# Swapping residues in an antibody against an EthD family reductase

The target was an EthD family reductase from an Alphaproteobacteria bacterium: MTHAFVVQLHIPAEHEAEFNRVYDTEHFPMLSKVPGVRSAARYRLEHSTVPGMQRYLTIYELDSPDVMKSAAWEKAGAYGDWATNIRPLLTSRHHSVFERIA

The starting antibody's heavy (HC) and light (LC) variable domains, each numbered sequentially: VH: QVQLQQSGPRLVRPSQTLSLTCAISGDSSSSFSYSVSWIRQSPSRGLEWLGRTYSSSSGGDDYAVSVKSRITVNPDTSRNQFTLQLNSVTPEDTALYYCARSDLFGDDINYYFDYWGQGTLVTVSS VL: QSALTQPASVSGSPGQSITISCTGTSSDVDKIALVSWYQQHPDKAPKVLLYEIRKRPSGVSSRFSGSKSGNTASLTISGLQAEDQADYHCSSFNVDIGFVFGGGTKLTVL

The two are predicted to dock like this:
């Protein structure tokens, strides 16, 4: 059964350009290449019924939750400027793993 | 709450293997994944990270360069236990040994120790 | 030795604010520092106060705050209390080396 790793992030507007640059050029491509990641996509919020919903969504389709428990996953997530330059600027982070049921 | 309970001998002779066990209980079963580190403390060197292993068999091991040739940290996932083995000890390995946990859930790793064991003072002498 | 330098001791009186510094020693050791801080009372294990420079885990008093300027991270304790007397350790992670700790700072509350 495949799984979805869902990432919901919010960042102050003054940091969005650098956030998206690092995400698109380093963090997202590196994680997308980890063995067991079937597909991945990033989305920007258009509408929500939830006040203050995070503006950015990433979904990674995984072969299993064990993909996220691997050394390759940790190394990919630590690559580049994400951990030091972007993560401290995030104001909201939600992470979830879902099992595919249909 | 998560609890880390340490066990193992308090006296080890030079050239022998220091072996300590860290057992994790409490809310650790609700964690998606975590790593367990061994950290020692002495008056001369302060806190010194020795190495870590993962709660999942898919993870790797990392060891500090200073001990890499002599150290193994072994998970026993069936017992939720993590064992430090440090070979060929000398009196310079005398220290207070801690195990400590880091949560690994997410697309970037938390790089801090949220729960610590009680500490085991190990003396290396003849 | 430690790649992170802390003062050996600091002191303050109840109600005052004090600051403990943690400075990286080399660009070869740590180009990127996600500093965490730990409080350690005598005969007790360390307890995390801050991570990612300034984030507080649940249950940690807002009297503990963190900042970073250049290659120096700082822990500030406001409204100093007698129970704050302890050792304080900073730590960072480097992908090539693993975790590193500062030498520790003994805080005395006068």
């Amino acid at each position: 059964m495949t799984h979805a790793f869902v990432v919901q992030l919010h960042i102050p507007a003054e940091h969005e350009a650098e956030f998206n640059r690092v995400y698109d050029t380093e963090h997202f491509p590196m994680l997308s290449k980890v063995p067991g990641v079937r597909s991945a996509a990033r989305y920007r919020l258009e509408h929500s019924t939830v006040p203050g919903m995070q503006r950015y969504l990433t979904i990674y389709e995984l072969d299993s939750p064990d993909v996220m428990k691997s050394a390759a996953w940790e190394k990919a997530g630590a690559y580049g400027d994400w951990a030091t330059n972007i993560r401290p600027l995030l104001t909201s982070r939600h992470h979830s793993v879902f099992e595919r049921i249909a | 709450q998560v609890q880390l309970q340490q066990s193992g001998p308090r006296l080890v002779r030079p050239s022998q293997t220091l072996s300590l066990t860290c057992a994790i209980s409490g809310d650790s079963s609700s964690s998606f994944s975590y790593s367990v580190s061994w950290i020692r403390q002495s008056p001369s060197r302060g806190l010194e990270w020795l190495g870590r292993t993962y709660s999942s068999s898919s993870g790797g091991d990392d060891y500090a360069v200073s001990v890499k040739s002599r150290i193994t940290v072994n998970p026993d996932t069936s017992r939720n236990q993590f064992t430090l083995q440090l070979n060929s000890v000398t009196p310079e390995d005398t220290a207070l040994y801690y195990c400590a946990r880091s949560d690994l859930f997410g697309d970037d790793i938390n790089y801090y120790f949220d729960y610590w064991g009680q500490g085991t003072l190990v003396t290396v002498s003849s | 030795q430690s790649a992170l330098t802390q003062p050996a001791s600091v002191s303050g009186s109840p109600g005052q604010s004090i600051t403990i510094s943690c400075t990286g020693t080399s660009s070869d050791v740590d180009k990127i520092a996600l500093v965490s801080w730990y409080q350690q009372h005598p005969d007790k294990a360390p307890k995390v106060l801050l991570y990612e420079i300034r984030k507080r885990p649940s249950g940690v008093s807002s009297r503990f705050s963190g900042s970073k300027s250049g290659n120096t991270a700082s822990l500030t304790i406001s409204g100093l209390q007698a129970e704050d007397q302890a050792d304080y350790h900073c730590s960072s992670f480097n992908v090539d080396i693993g975790f590193v700790f500062g030498g520790g700072t003994k805080l005395t509350v006068l």

Every structure and binding change described here was predicted by computation, and none was measured.

## Trial 1

Swapping HC Tyr54 to Asn, HC Gly59 to Val, HC Asp107 to Asn and LC Leu34 to Arg was predicted to be very harmful. HC Tyr54 had hydrogen-bonded to target Glu74, and HC Asp107 to target His27 and His95, while LC Leu34 lay against target Ala83. The variant could not be placed reliably, leaving the cause unclear.

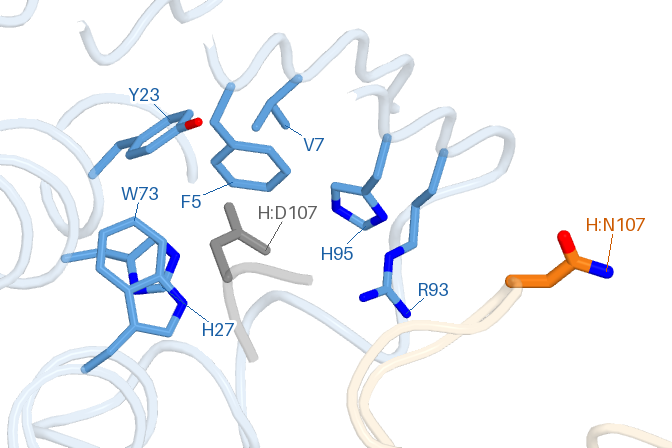
HC Asp107 to Asn overlaid on the earlier pose, with the old side chain gray, the new one orange, and target residues including His27 and His95 blue. The close-ups each come from a single predicted structure, whose polar contacts are dashed; the text follows the consensus of the predictions, so the two can differ.

## Trial 2

HC Phe32 to Glu, HC Asp107 to His, LC Ile32 to Tyr and LC Leu34 to Arg were together predicted to be severely harmful. No dependable complex emerged. HC Phe32 had rested on target Pro65, Met68, Lys69 and Val97, a largely nonpolar patch that probably suited a carboxylate poorly.

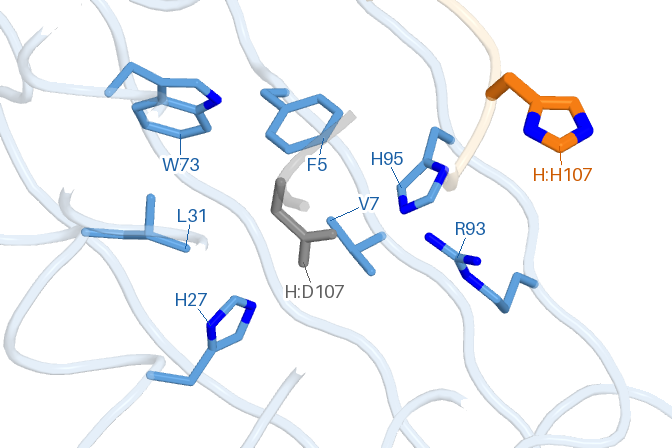
HC Asp107 to His overlaid on the earlier pose, near target His27 and His95.

## Trial 3

HC Ser102 to Pro with LC Lys55 to Arg was predicted to be very helpful, and this variant became the working design. HC position 102 made no lasting contact before or after, though proline may have stiffened its loop. LC Arg55 packed against target Arg93 despite their like charges.

The antibody also shifted, gaining hydrogen bonds from HC Ser33 and Ser56 to target Asp66, and from HC Tyr54 to the target Ala71 backbone. HC Phe32 left target Met68 and Lys69. Neither swap could be credited alone.

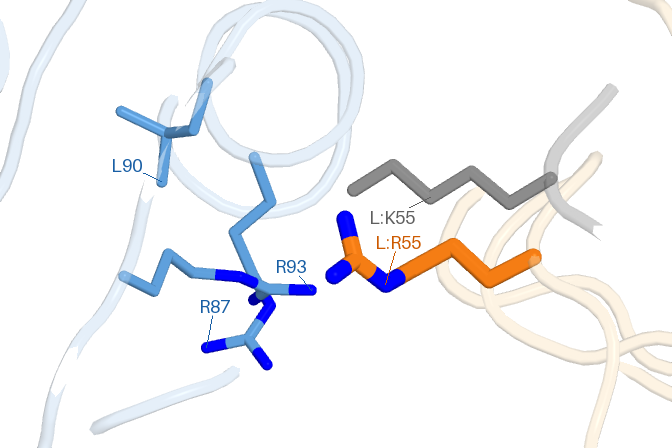
LC Lys55 to Arg beside target Arg87, Leu90 and Arg93.

## Trial 4

Combining HC Tyr54 to His, HC Gly59 to Tyr, HC Asp108 to Asn and LC Glu52 to Tyr was predicted to be highly harmful. HC Asp108 had formed a salt bridge with target Arg87, as had LC Glu52 with target Arg87 and Arg93. Neutral replacements could not preserve that pairing, although the variant's placement was uncertain.

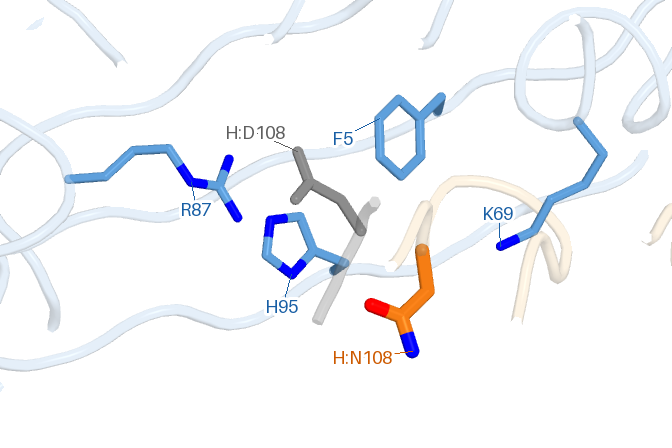
HC Asp108 to Asn overlaid on the earlier pose, near target Arg87 and His95.

## Trial 5

HC Phe32 to Ile plus HC Gly59 to Ala was predicted to be harmful. HC position 32 traded target Pro65 for Lys69, and HC Ala59 kept the backbone hydrogen bond with target Ala71 while touching Ser70. HC Leu104 lost its backbone hydrogen bond to target Lys69, perhaps outweighing the new packing.

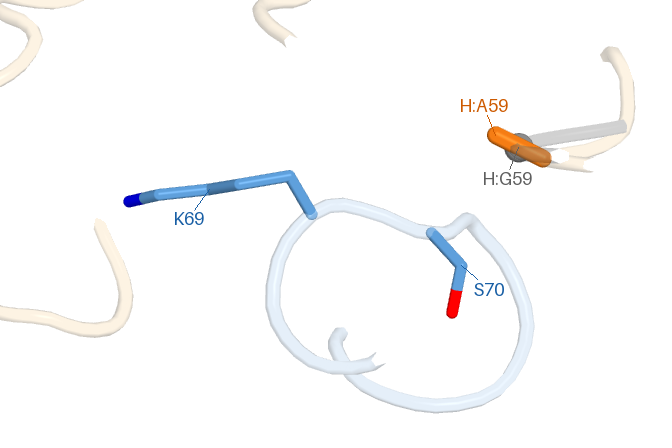
HC Gly59 to Ala beside target Lys69 and Ser70.

## Trial 6

Swapping HC Asp108 to Ser and LC Ile97 to Leu was predicted to be helpful, and both joined the working design. Serine gave up the salt bridge with target Arg87 and contact with His95, while LC position 97 still had no regular partner. LC Glu52 gained packing against target Arg87, but HC Ser33 lost its bond to target Asp66. These contacts did not readily explain the gain.

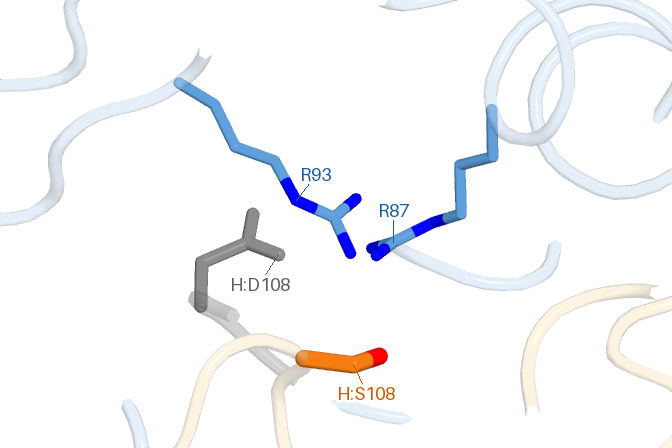
HC Asp108 to Ser near target Arg87 and Arg93, with the old binder overlaid on the new pose.

## Trial 7

Together, HC Ser33 to Asp, HC Arg52 to Asn, HC Ser58 to Tyr and HC Asn110 to Arg were predicted to be very harmful. Removing the salt bridge between HC Arg52 and target Glu74 was a plausible cause, but there was no trustworthy structure to check.

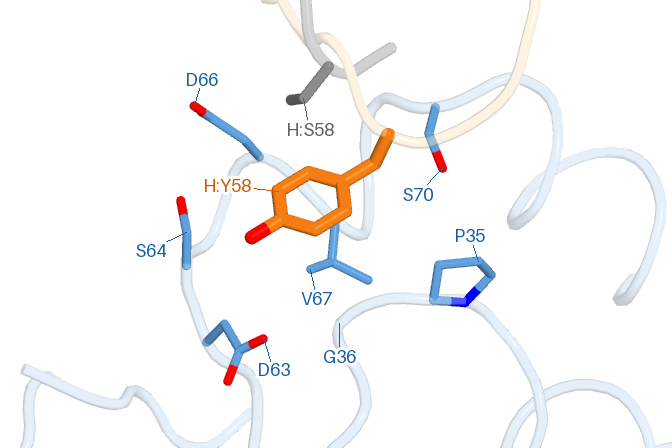
HC Ser58 to Tyr near target Asp66 and Ser70.

## Trial 8

HC Tyr54 to Phe, HC Asp107 to Glu, HC Asn110 to Gly and LC Val29 to Gly were jointly predicted to be helpful, and all entered the working design. HC Phe54 still lay against target Lys69, Ser70 and Ala71, without tyrosine's hydrogen bonds to Ala71 and Glu74. HC Glu107 lacked aspartate's salt bridge with target Arg93, HC Gly110 only grazed target Glu74, and LC position 29 remained uninvolved. The lost polar contacts may barely have repaid the cost of shedding water, but the source of the gain was unclear.

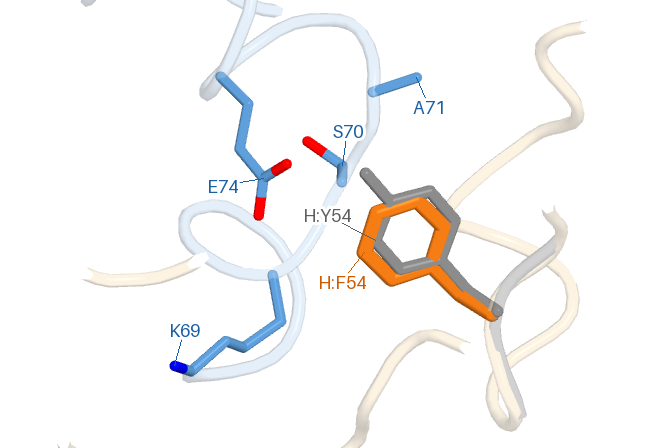
HC Tyr54 to Phe beside target Lys69, Ser70, Ala71 and Glu74.

## Trial 9

Pairing HC Gly59 to Leu with LC Leu34 to Met was predicted to be severely harmful. HC Leu59 reached target Asp66 and Ser70, while HC Ser56 lost its hydrogen bond to that aspartate, suggesting crowding. LC Met34 held on to target Ala83 and Arg87 but lost Ala78.

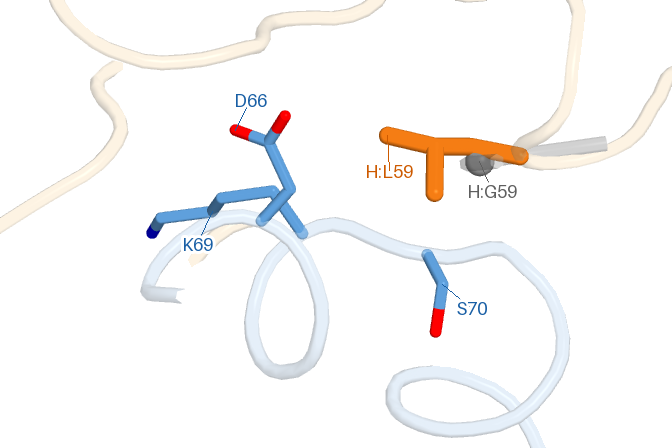
HC Gly59 to Leu beside target Asp66, Lys69 and Ser70.

## Trial 10

For LC Ala33 to Leu with LC Glu52 to Tyr, the predicted effect was very harmful. The alanine had sat against target Ala83 and Thr84, and the glutamate had paired with target Arg87 and Arg93. With no convincing pose, added bulk and lost charge both remained possible explanations.

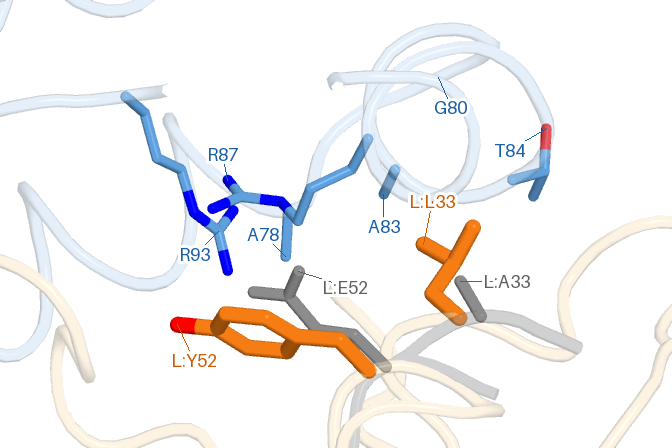
LC Glu52 to Tyr and LC Ala33 to Leu overlaid on the earlier pose, near target Ala83, Thr84, Arg87 and Arg93.

## Trial 11

The set of HC Gly59 to Tyr, HC Phe105 to Leu, HC Gly110 to Tyr and HC Tyr111 to Asp was predicted to be highly harmful. HC Phe105 had leaned on target Lys69, and HC Tyr111 on target Glu74 and Ala78. An aspartate might have repelled that glutamate, though the new arrangement was unresolved.

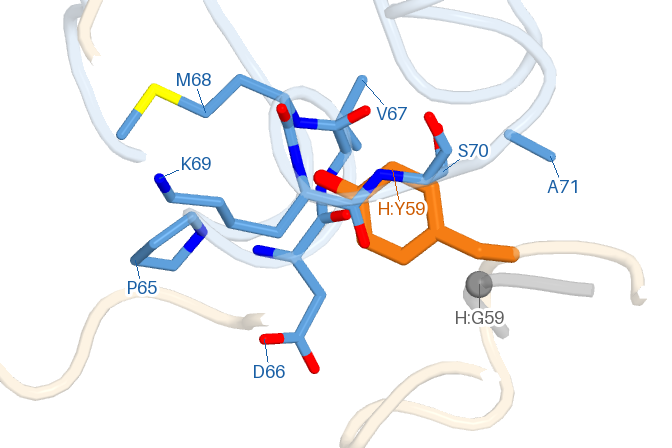
HC Gly59 to Tyr overlaid on the earlier pose, near target Asp66, Ser70 and Ala71.

## Trial 12

HC Ser56 to His and HC Tyr111 to Thr were predicted to be a very harmful pair. Histidine preserved the hydrogen bond to target Asp66. Threonine lost tyrosine's packing against target Glu74 and Ala78 and its bond to the Glu74 backbone, making the shortened side chain the likelier cause. LC Lys31 and Lys68 also parted from target Thr84.

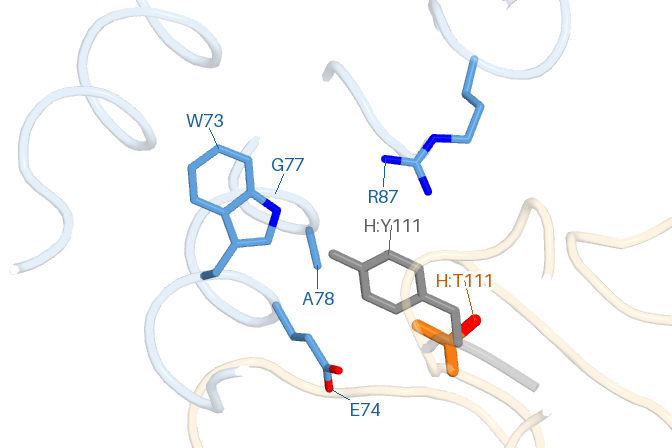
HC Tyr111 to Thr near target Glu74 and Ala78.

## Trial 13

Swapping HC Phe32 to Trp and LC Ala33 to Ile was predicted to be severely harmful. Tryptophan kept target Pro65 and added Val97, while isoleucine exchanged target Thr84 for Ala78. LC Lys68 lost its bond to the target Thr84 backbone, and HC Ile109 left target His95. The larger side chains may have unsettled the surrounding fit.

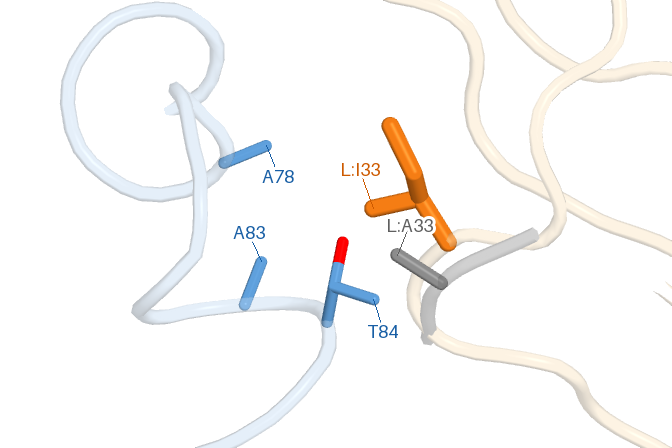
LC Ala33 to Ile beside target Ala78, Ala83 and Thr84.

## Trial 14

HC Ser56 to Asp alongside LC Leu34 to Ala was predicted to be very harmful. No reliable geometry was obtained, but chemistry suggested problems with each. Aspartate put a negative charge where serine had bonded to target Asp66, and alanine lacked leucine's reach across target Ala78, Ala83 and Arg87.

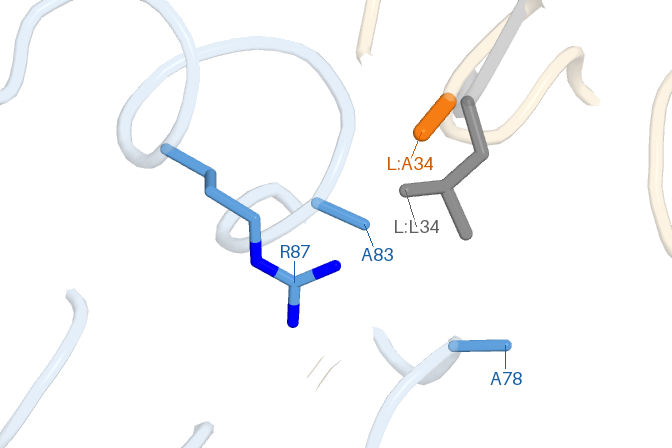
LC Leu34 to Ala near target Ala78, Ala83 and Arg87.

## Trial 15

With HC Ser33 to Gly and the framework swap LC Tyr51 to Thr, the predicted effect was harmful. HC position 33 still skimmed target Asp66 and Lys69. Threonine lost a faint contact with target Arg93, and LC Arg55 lost hydrogen bonds to the backbone of target Arg87 and Leu90. The tyrosine may have helped position LC Arg55.

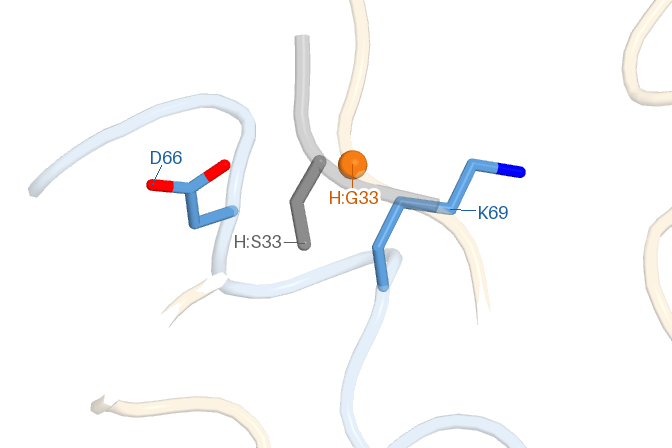
HC Ser33 to Gly near target Asp66 and Lys69.

## Trial 16

LC Ile32 to Leu plus LC Glu52 to Thr was predicted to be highly harmful. Leucine lost only a marginal contact with target Thr84. Threonine still touched target Arg87 but could not form salt bridges with it or Arg93, probably the greater loss.

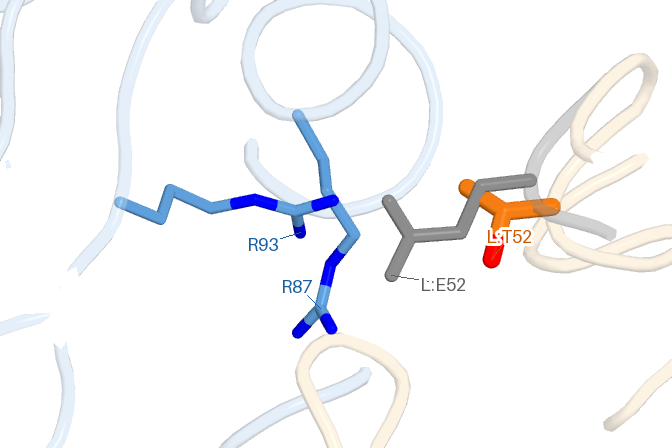
LC Glu52 to Thr beside target Arg87 and Arg93.

## The final design and what the target wants

The best design came from trial 8 and was predicted to bind far better than the start. It carried HC Phe54, Pro102, Glu107, Ser108 and Gly110, with LC Gly29, Arg55 and Leu97.

Its sequence was: VH: QVQLQQSGPRLVRPSQTLSLTCAISGDSSSSFSYSVSWIRQSPSRGLEWLGRTFSSSSGGDDYAVSVKSRITVNPDTSRNQFTLQLNSVTPEDTALYYCARPDLFGESIGYYFDYWGQGTLVTVSS VL: QSALTQPASVSGSPGQSITISCTGTSSDGDKIALVSWYQQHPDKAPKVLLYEIRRRPSGVSSRFSGSKSGNTASLTISGLQAEDQADYHCSSFNVDLGFVFGGGTKLTVL

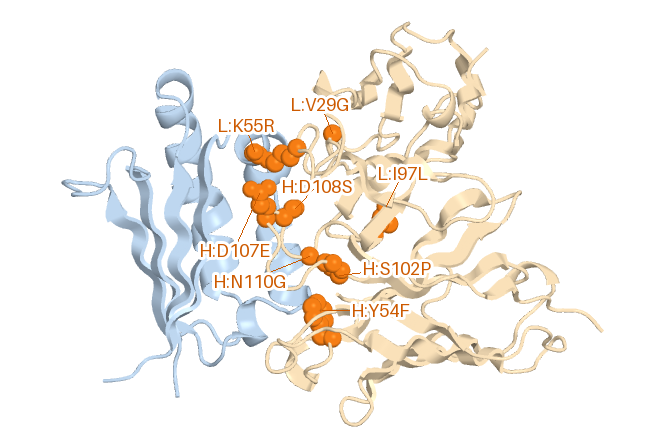
The final complex, with the target pale blue, the binder pale orange and side chains that differ from the start as orange spheres.

The predictions favored opposite charges at particular sites: LC Glu52 facing target Arg87 and Arg93, and HC Arg52 facing target Glu74. Salt bridges from HC positions 107 and 108 appeared dispensable. Packing relied on aromatic rings at HC position 54, over target Lys69 to Ala71, and HC position 111, over target Glu74 and Ala78, with nonpolar LC Leu34 covering target Ala78 and Ala83. Hydrogen-bond donors completed the fit, with HC Ser56 meeting target Asp66 and LC Arg54, Arg55 and Lys68 reaching the target backbone between Thr84 and Leu90.

The predictions disfavored enlarging HC Gly59 or LC Ala33, neutralizing LC Glu52, shrinking HC Tyr111, and replacing HC Phe32 or LC Leu34. Because no swap was tried alone, each of these preferences remained an inference.